User: The target is an acyl-CoA thioesterase from Allobacillus.

Target sequence: MKQISYIPNFEEWKKEFTYYIPIKVRFSETDMFGHVNNVSTFIYFEEARTSFIEEHKIFGELTGSVENVPVVSDLQCDYLKQMYFGQTIKLYCKIQQLGRSSMDIHYMATDEKDDICLTGRGRVVQINAKTGKSTPFSEEQLKIMESTKD

Starting minibinder: SNGPSKWRATPGQFEELKAEAYEFARKNFPDPREQEIVAEAAIRVFRRADNGEGPGRAAEEEIRRAFREHPMSEELKERLTILLRSIAEIAEMQ

Co-folded model of the target and the binder:
């Protein structure tokens, strides 16, 4: 299998995912050959990440008066199997590692046969909305984040 | 393939698919006239496949129709052909 630097044990890593959203691949997300273009995959990661964060209320309510916000500092995607318009894929995400004010999120997309099409990772930093500076996760946030690991 | 299409859009998805075809054309073709030719041809193949026609036959017929109805550069002809055949091939896979 392809070596992916952020996945040291593929079988164990894959088993750790529990949260996903379904994504139906749209025609406009594909190239002239009907394959998902590279840029669309980051939109899929964003959709899953946003859904995950809101589902667990990791940053509280993201509407109204928000003190702290999640900011993506990087994103990386590895392309393992082509995806086609009309498919429904499962876009998984999980918290891989926690820092004081950041978290590393991992992603996996599977097709209808449960074959892995994409893997990915990205760092999210908690930023104080008023100051623009990074700020440590609260004890409540850390408890929530740990609970997502099952 | 001359057999019935295996691909079907769910109810209501066709209006979204029309918008998707124009967005695809906007992303991939700089000329608005070419965008319209490409988007409408793709929509016609999708509609015919949704109506149960074989996607391969539909694509070949829509390619010929577009060539008859619109003056086109050789480059546009080639790209349209690739696109419509790819749509048909994927529709047969689903």
């Amino acid at each position: 299998m392809k070596q992916i630097s952020y996945i040291p044990n593929f079988e164990e890593w894959k088993k750790e995912f529990t949260y996903y959203i379904p994504i139906k691949v749209r025609f406009s997300e594909t190239d002239m050959f009907g394959h998902v273009n590279n840029v669309s995959t980051f939109i899929y990661f964003e959709e899953a990440r946003t859904s995950f964060i809101e589902e667990h209320k990791i940053f509280g309510e993201l509407t109204g008066s928000v003190e702290n916000v999640p900011v993506v500092s990087d994103l990386q995607c590895d392309y393992l199997k082509q995806m086609y318009f009309g498919q429904t894929i499962k876009l998984y995400c999980k918290i891989q590692q926690l820092g004081r004010s950041s978290m590393d999120i991992h992603y996996m997309a599977t097709d209808e046969k449960d074959d892995i099409c994409l893997t990915g990772r990205g760092r999210v930093v908690q930023i104080n909305a008023k100051t623009g500076k990074s700020t440590p996760f609260s004890e409540e946030q850390l408890k929530i984040m740990e609970s997502t690991k099952d | 393939s001359n057999g019935p299409s295996k691909w079907r859009a769910t109810p209501g998805q066709f209006e979204e698919l029309k918008a998707e075809a124009y967005e695809f054309a906007r992303k991939n073709f700089p000329d608005p006239r070419e965008q319209e030719i490409v988007a409408e041809a793709a929509i016609r193949v999708f509609r015919r496949a949704d109506n149960g026609e074989g996607p391969g036959r539909a694509a070949e017929e829509e390619i010929r129709r577009a060539f008859r109805e619109h003056p086109m550069s050789e480059e546009l002809k080639e790209r349209l052909t690739i696109l419509l055949r790819s749509i048909a091939e994927i529709a047969e896979m689903q």

All structures and outcomes here are a model's predictions, plausible but unconfirmed by measurement.

The first swap is E20Q. Binder E20, in helix 1, forms a salt bridge with target R26 and hydrogen-bonds to S28. Would the variant bind less well than the starting design?

Reply: No, it is predicted to bind about as well, so the start remains the running best. Q20 hydrogen-bonds to the target backbone at F27 and S28, while binder E16 picks up the salt bridge, probably offsetting the lost charge.

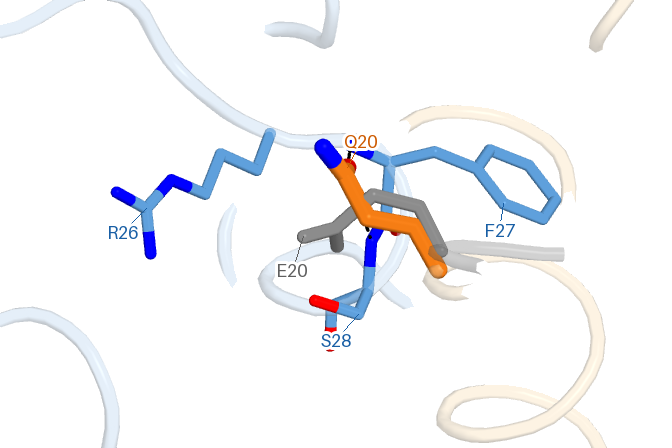
E20Q beside target R26, F27 and S28, with the old side chain gray, the new one orange and target residues blue. Throughout, dashed lines are the polar contacts of just the one model drawn; a bond that most other predictions lack is treated as absent in the text.

User: I90, in helix 4, rests against target G34, Y84 and F85. Where does I90S stand relative to the running best?

Reply: Behind it in predicted binding. S90 only grazes G34 and Y84 and loses F85. Serine is probably too small and polar for this aromatic patch.

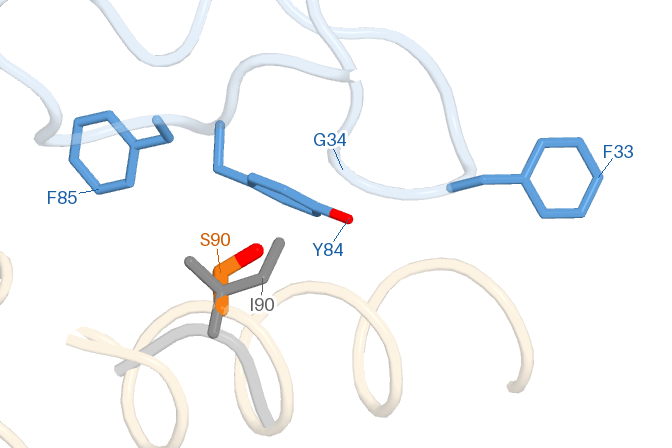
I90S with target F33, G34, Y84 and F85.

User: The binder's loop residue F29 lies against target M32. Does F29M make the binder less effective?

Reply: Yes, far less in the prediction, which finds no reliable bound arrangement. The ring may support M32, or the binder's own loop, better than a flexible chain does.

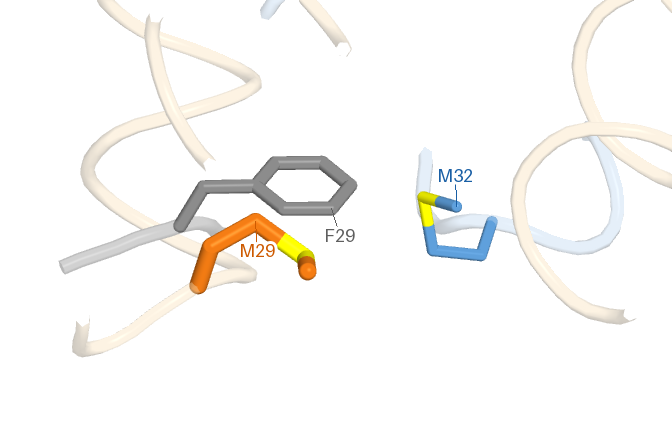
F29M near target M32.

User: Back to I90 and its contacts with target G34, Y84 and F85. I90V would impair recognition. True?

Reply: Not true; predicted recognition improves, making this the running best. V90 keeps Y84 and F85, and binder E20 gains a hydrogen bond to the backbone of target F27. A slightly smaller hydrophobic group may let the binder seat better.

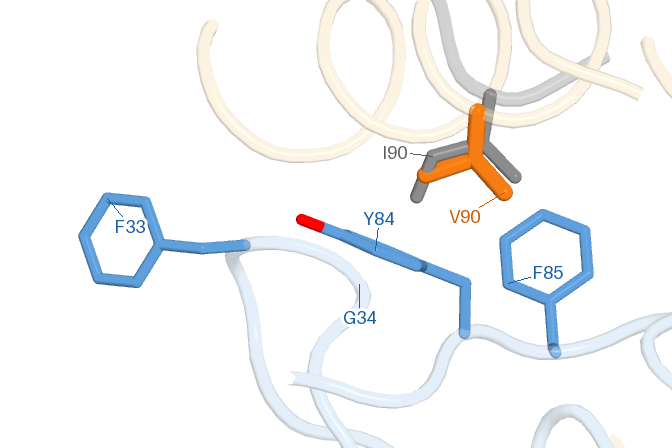
I90V with target F33, G34, Y84 and F85.

User: Binder N28, in helix 1, just brushes target M32. Would N28W bind less well?

Reply: No, about as well by prediction, and the swap is not kept. W28 meets target D31 and M32 and hydrogen-bonds to the T30 backbone. These added contacts bring no clear benefit.

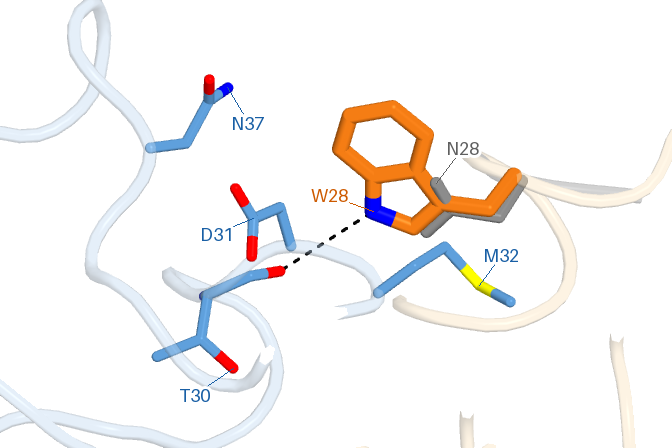
N28W with target T30, D31, M32 and N37.

User: F24, in helix 1, nestles among target F27, T30, D31 and M32, and F29 touches M32. Where does F24A with F29K stand?

Reply: Far behind the running best in predicted binding, with no dependable placement on the target. Removing both rings probably strips the hydrophobic cover from M32, though neither swap is isolated.

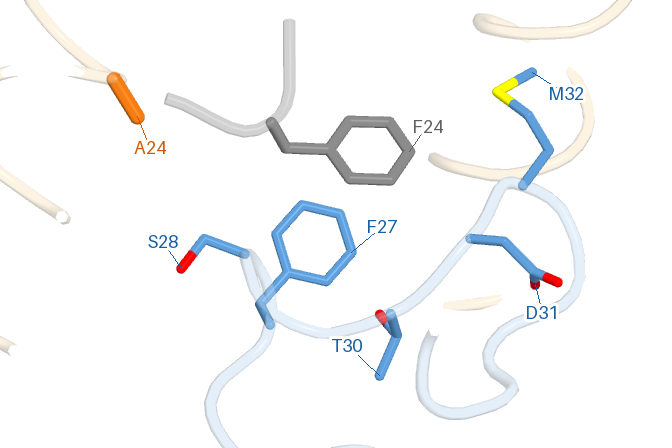
F24A, with the variant laid onto the earlier design's pose, beside target F27, T30, D31 and M32.

User: Next come E20Q, N28W, D50N and E89R together. E20 contacts target R26, F27 and S28, and N28 skims M32. D50 in helix 2 and E89 in helix 4 have no lasting target contact. Do these make the binder less effective?

Reply: No, it is predicted to be more effective, and all four enter the running best. Q20 hydrogen-bonds to the target backbone at F27 and S28, W28 meets D31, M32 and N37, and R89 hydrogen-bonds to the F33 backbone. Binder E23 gains a salt bridge with R26, while N50 makes no stable contact. E20Q and N28W were neutral separately, so the other swaps or the combination may be responsible.

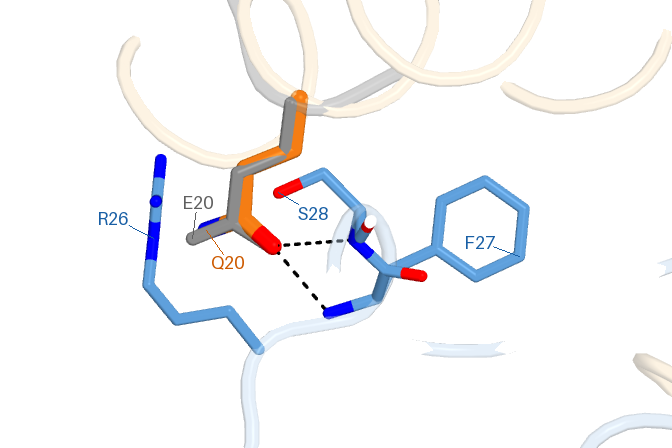
E20Q with target R26, F27 and S28.

User: Now E16L, F24L, F46S and I87V. E16 pairs with target R26, and F24 fills its site around F27 and M32. F46 in helix 2 touches F27 and F85, and I87 in helix 4 touches F27. These would impair recognition. True?

Reply: True, predicted recognition is greatly impaired, and no trustworthy complex emerges. Shrinking the side chains around target F27 while removing a salt bridge plausibly undermines the interface.

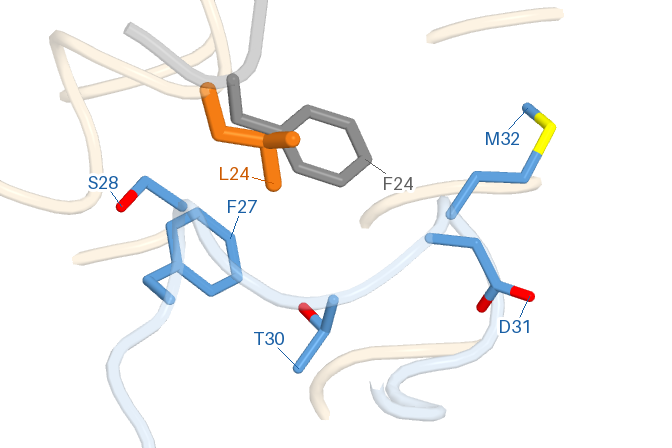
F24L with target F27, S28, T30, D31 and M32.

User: M72, in a binder loop, has no steady contact with the target. Would M72L bind less well?

Reply: No, predicted binding is about the same, and M72 stays. Leucine also lies clear of the target, which likely explains the indifference.

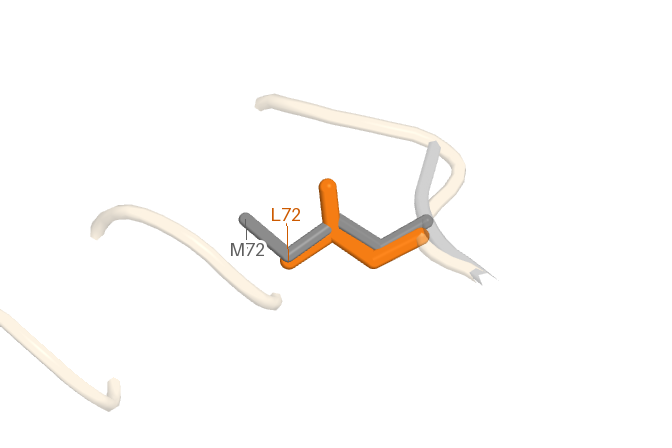
M72L, with no target residue close enough to draw.

User: Binder F46 touches target F27 and F85, and I87 touches F27. Where does F46L with I87V stand?

Reply: Far behind in predicted binding. L46 keeps F85 but loses F27, which V87 still reaches and binder A21 now meets. Q20 loses its hydrogen bond to the target's S28 backbone. The smaller pair probably encloses F27 less snugly; the lost contact points toward F46L without singling it out.

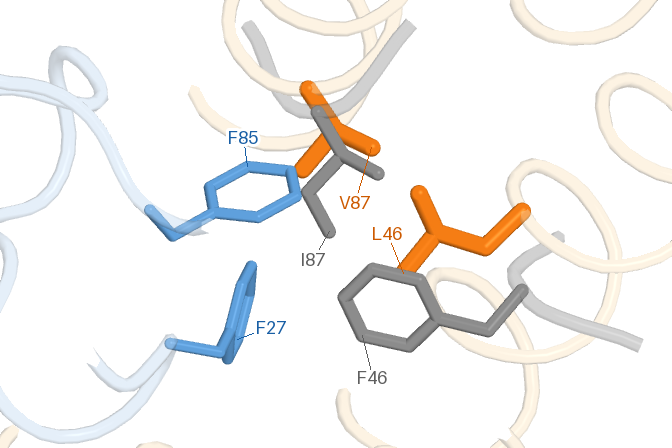
F46L and I87V with target F27 and F85.

User: Consider A21L, F24Y, V90M and Q94L. A21 grazes target F27, F24 sits among F27, T30, D31 and M32, V90 meets Y84 and F85, and the terminal Q94 hydrogen-bonds to the F85 backbone. Do these reduce the binder's effectiveness?

Reply: Yes, sharply, according to the model, which cannot place the variant with confidence. Extra bulk at 21, 24 and 90 may crowd the interface, but the effects cannot be separated.

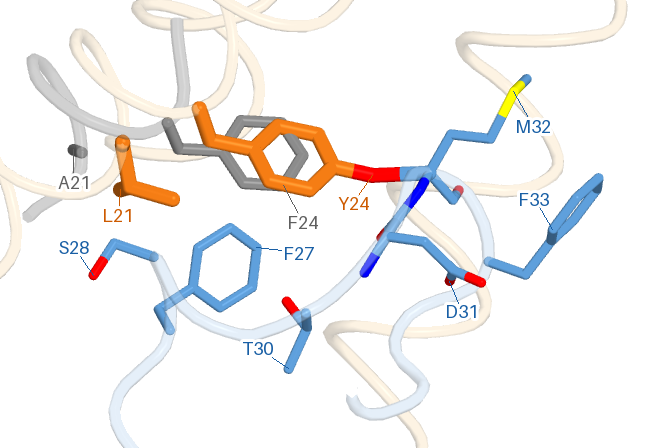
F24Y and A21L with target F27, T30, D31 and M32.

User: Binder W28 lies against target D31, M32 and N37. S86, in helix 4, touches F33 and hydrogen-bonds to the M32 backbone. W28N with S86T would impair recognition. True?

Reply: Not true; predicted recognition holds steady, and the running best is unchanged. N28 only brushes M32, while T86 preserves serine's contacts, presumably because it also carries a hydroxyl. Tryptophan again looks optional.

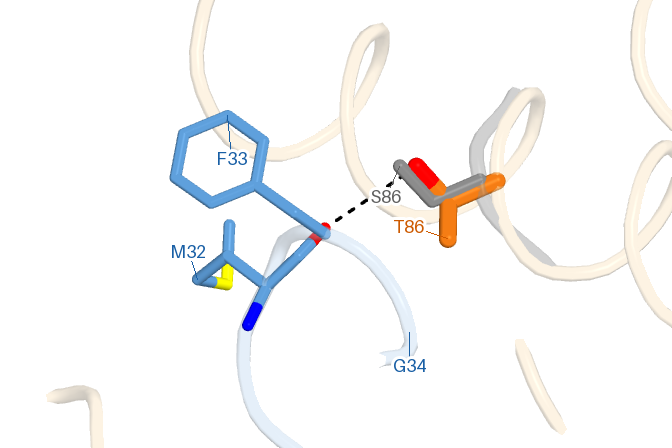
S86T with target M32, F33 and G34.

User: Next are Q20E, A42P, R89P and Q94L. Q20 hydrogen-bonds to the target backbone at F27 and S28, R89 at F33, and Q94 at F85. A42, in helix 2, has no regular target contact. Would this variant bind less well?

Reply: Yes, it is predicted to bind far less well, and its position on the target is uncertain. Proline lacks the backbone NH needed for helical hydrogen bonding, so distortion of helices 2 and 4 is a likely cause. Glutamate at 20 was tolerated earlier.

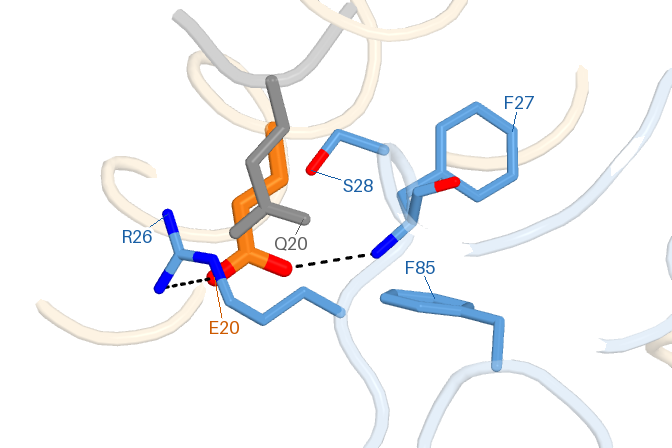
Q20E with target R26, F27, S28 and F85.

User: What about F24L, L83F, I87Q and R89V? Binder F24 and I87 contact target F27, F24 and helix 4's L83 contact M32, and R89 hydrogen-bonds to F33. Where does this variant stand?

Reply: Far behind in predicted binding, without a credible docked structure. Reshaping the hydrophobic surface and placing polar glutamine beside F27 could both contribute.

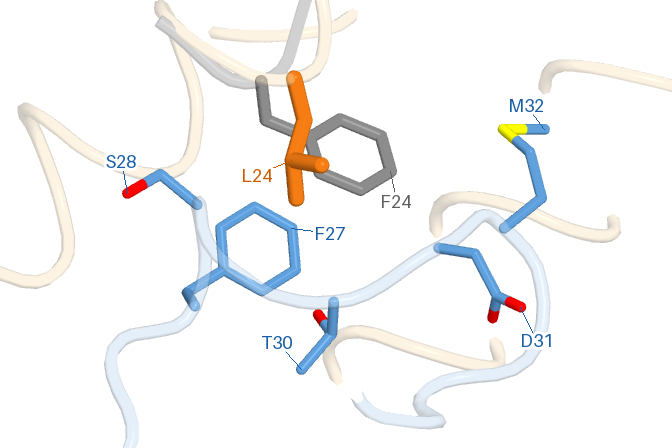
F24L, with the variant laid onto the earlier design's pose, beside target F27, T30, D31 and M32.

User: Binder L83 rests on target M32. Does L83K alone make the binder less effective?

Reply: Yes, far less by prediction; the model settles on no clear binding mode. Burying lysine's charge against methionine is probably costly.

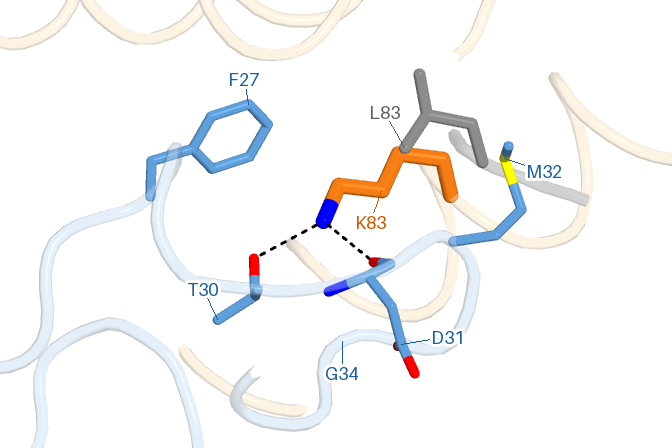
L83K with target F27, T30, D31, M32 and G34.

User: Neither G3, in the binder's opening loop, nor A91, in helix 4, steadily touches the target. G3K with A91L would impair recognition. True?

Reply: Not true; predicted recognition improves, and both swaps are kept. L91 reaches target F85, while K3 makes no lasting contact. Added hydrophobic contact is the likelier explanation, though the swaps are not tested apart.

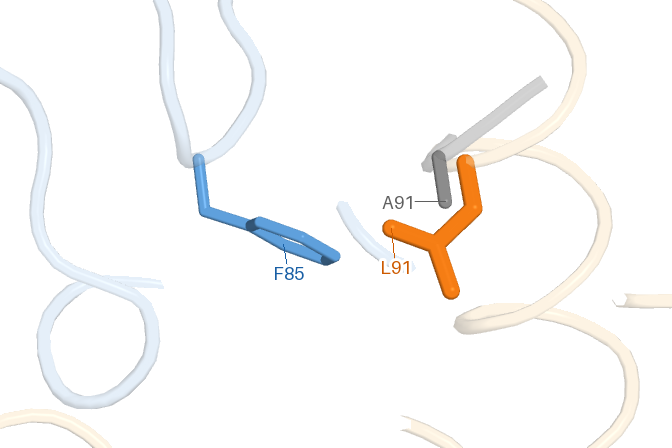
A91L with target F85.

User: Which design is best overall, and what does this target want?

Reply: The best carries G3K, E20Q, N28W, D50N, E89R, I90V and A91L. It has a confidently modelled interface and is predicted to bind far better than the start.

Final sequence: SNKPSKWRATPGQFEELKAQAYEFARKWFPDPREQEIVAEAAIRVFRRANNGEGPGRAAEEEIRRAFREHPMSEELKERLTILLRSIARVLEMQ

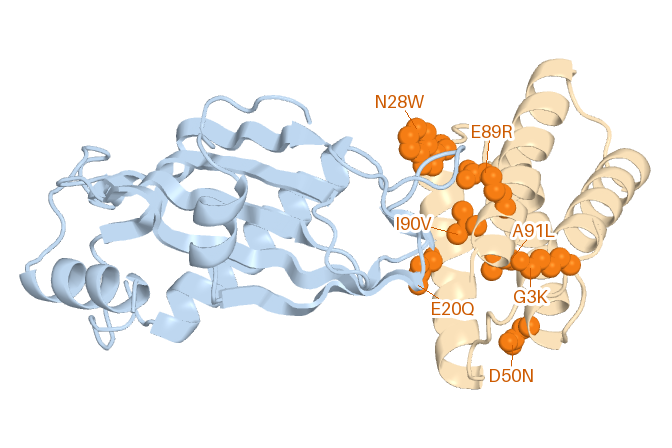
The final complex, with the target pale blue, the binder pale orange and side chains that differ from the start as orange spheres.

The predictions favor close hydrophobic cover for target F27, M32, Y84 and F85. Binder F24, F46 and I87 surround F27, though their swaps are tested only in combinations. Single swaps support keeping F29 and L83 against M32. Beside Y84 and F85, position 90 favors compact valine, with leucine at 91 extending the contact.

Around that core, the predictions favor polar partners: acidic residues at 16 and 23 for target R26, glutamine or glutamate at 20, a small hydroxyl side chain at 86 for the M32 backbone, and possibly arginine at 89 for the F33 backbone. Positions 28 and 72 tolerate the alternatives tried. The predictions disfavor shrinking the side chains around F27, methionine at 29, lysine at 83, serine at 90 and, probably, prolines within the helices.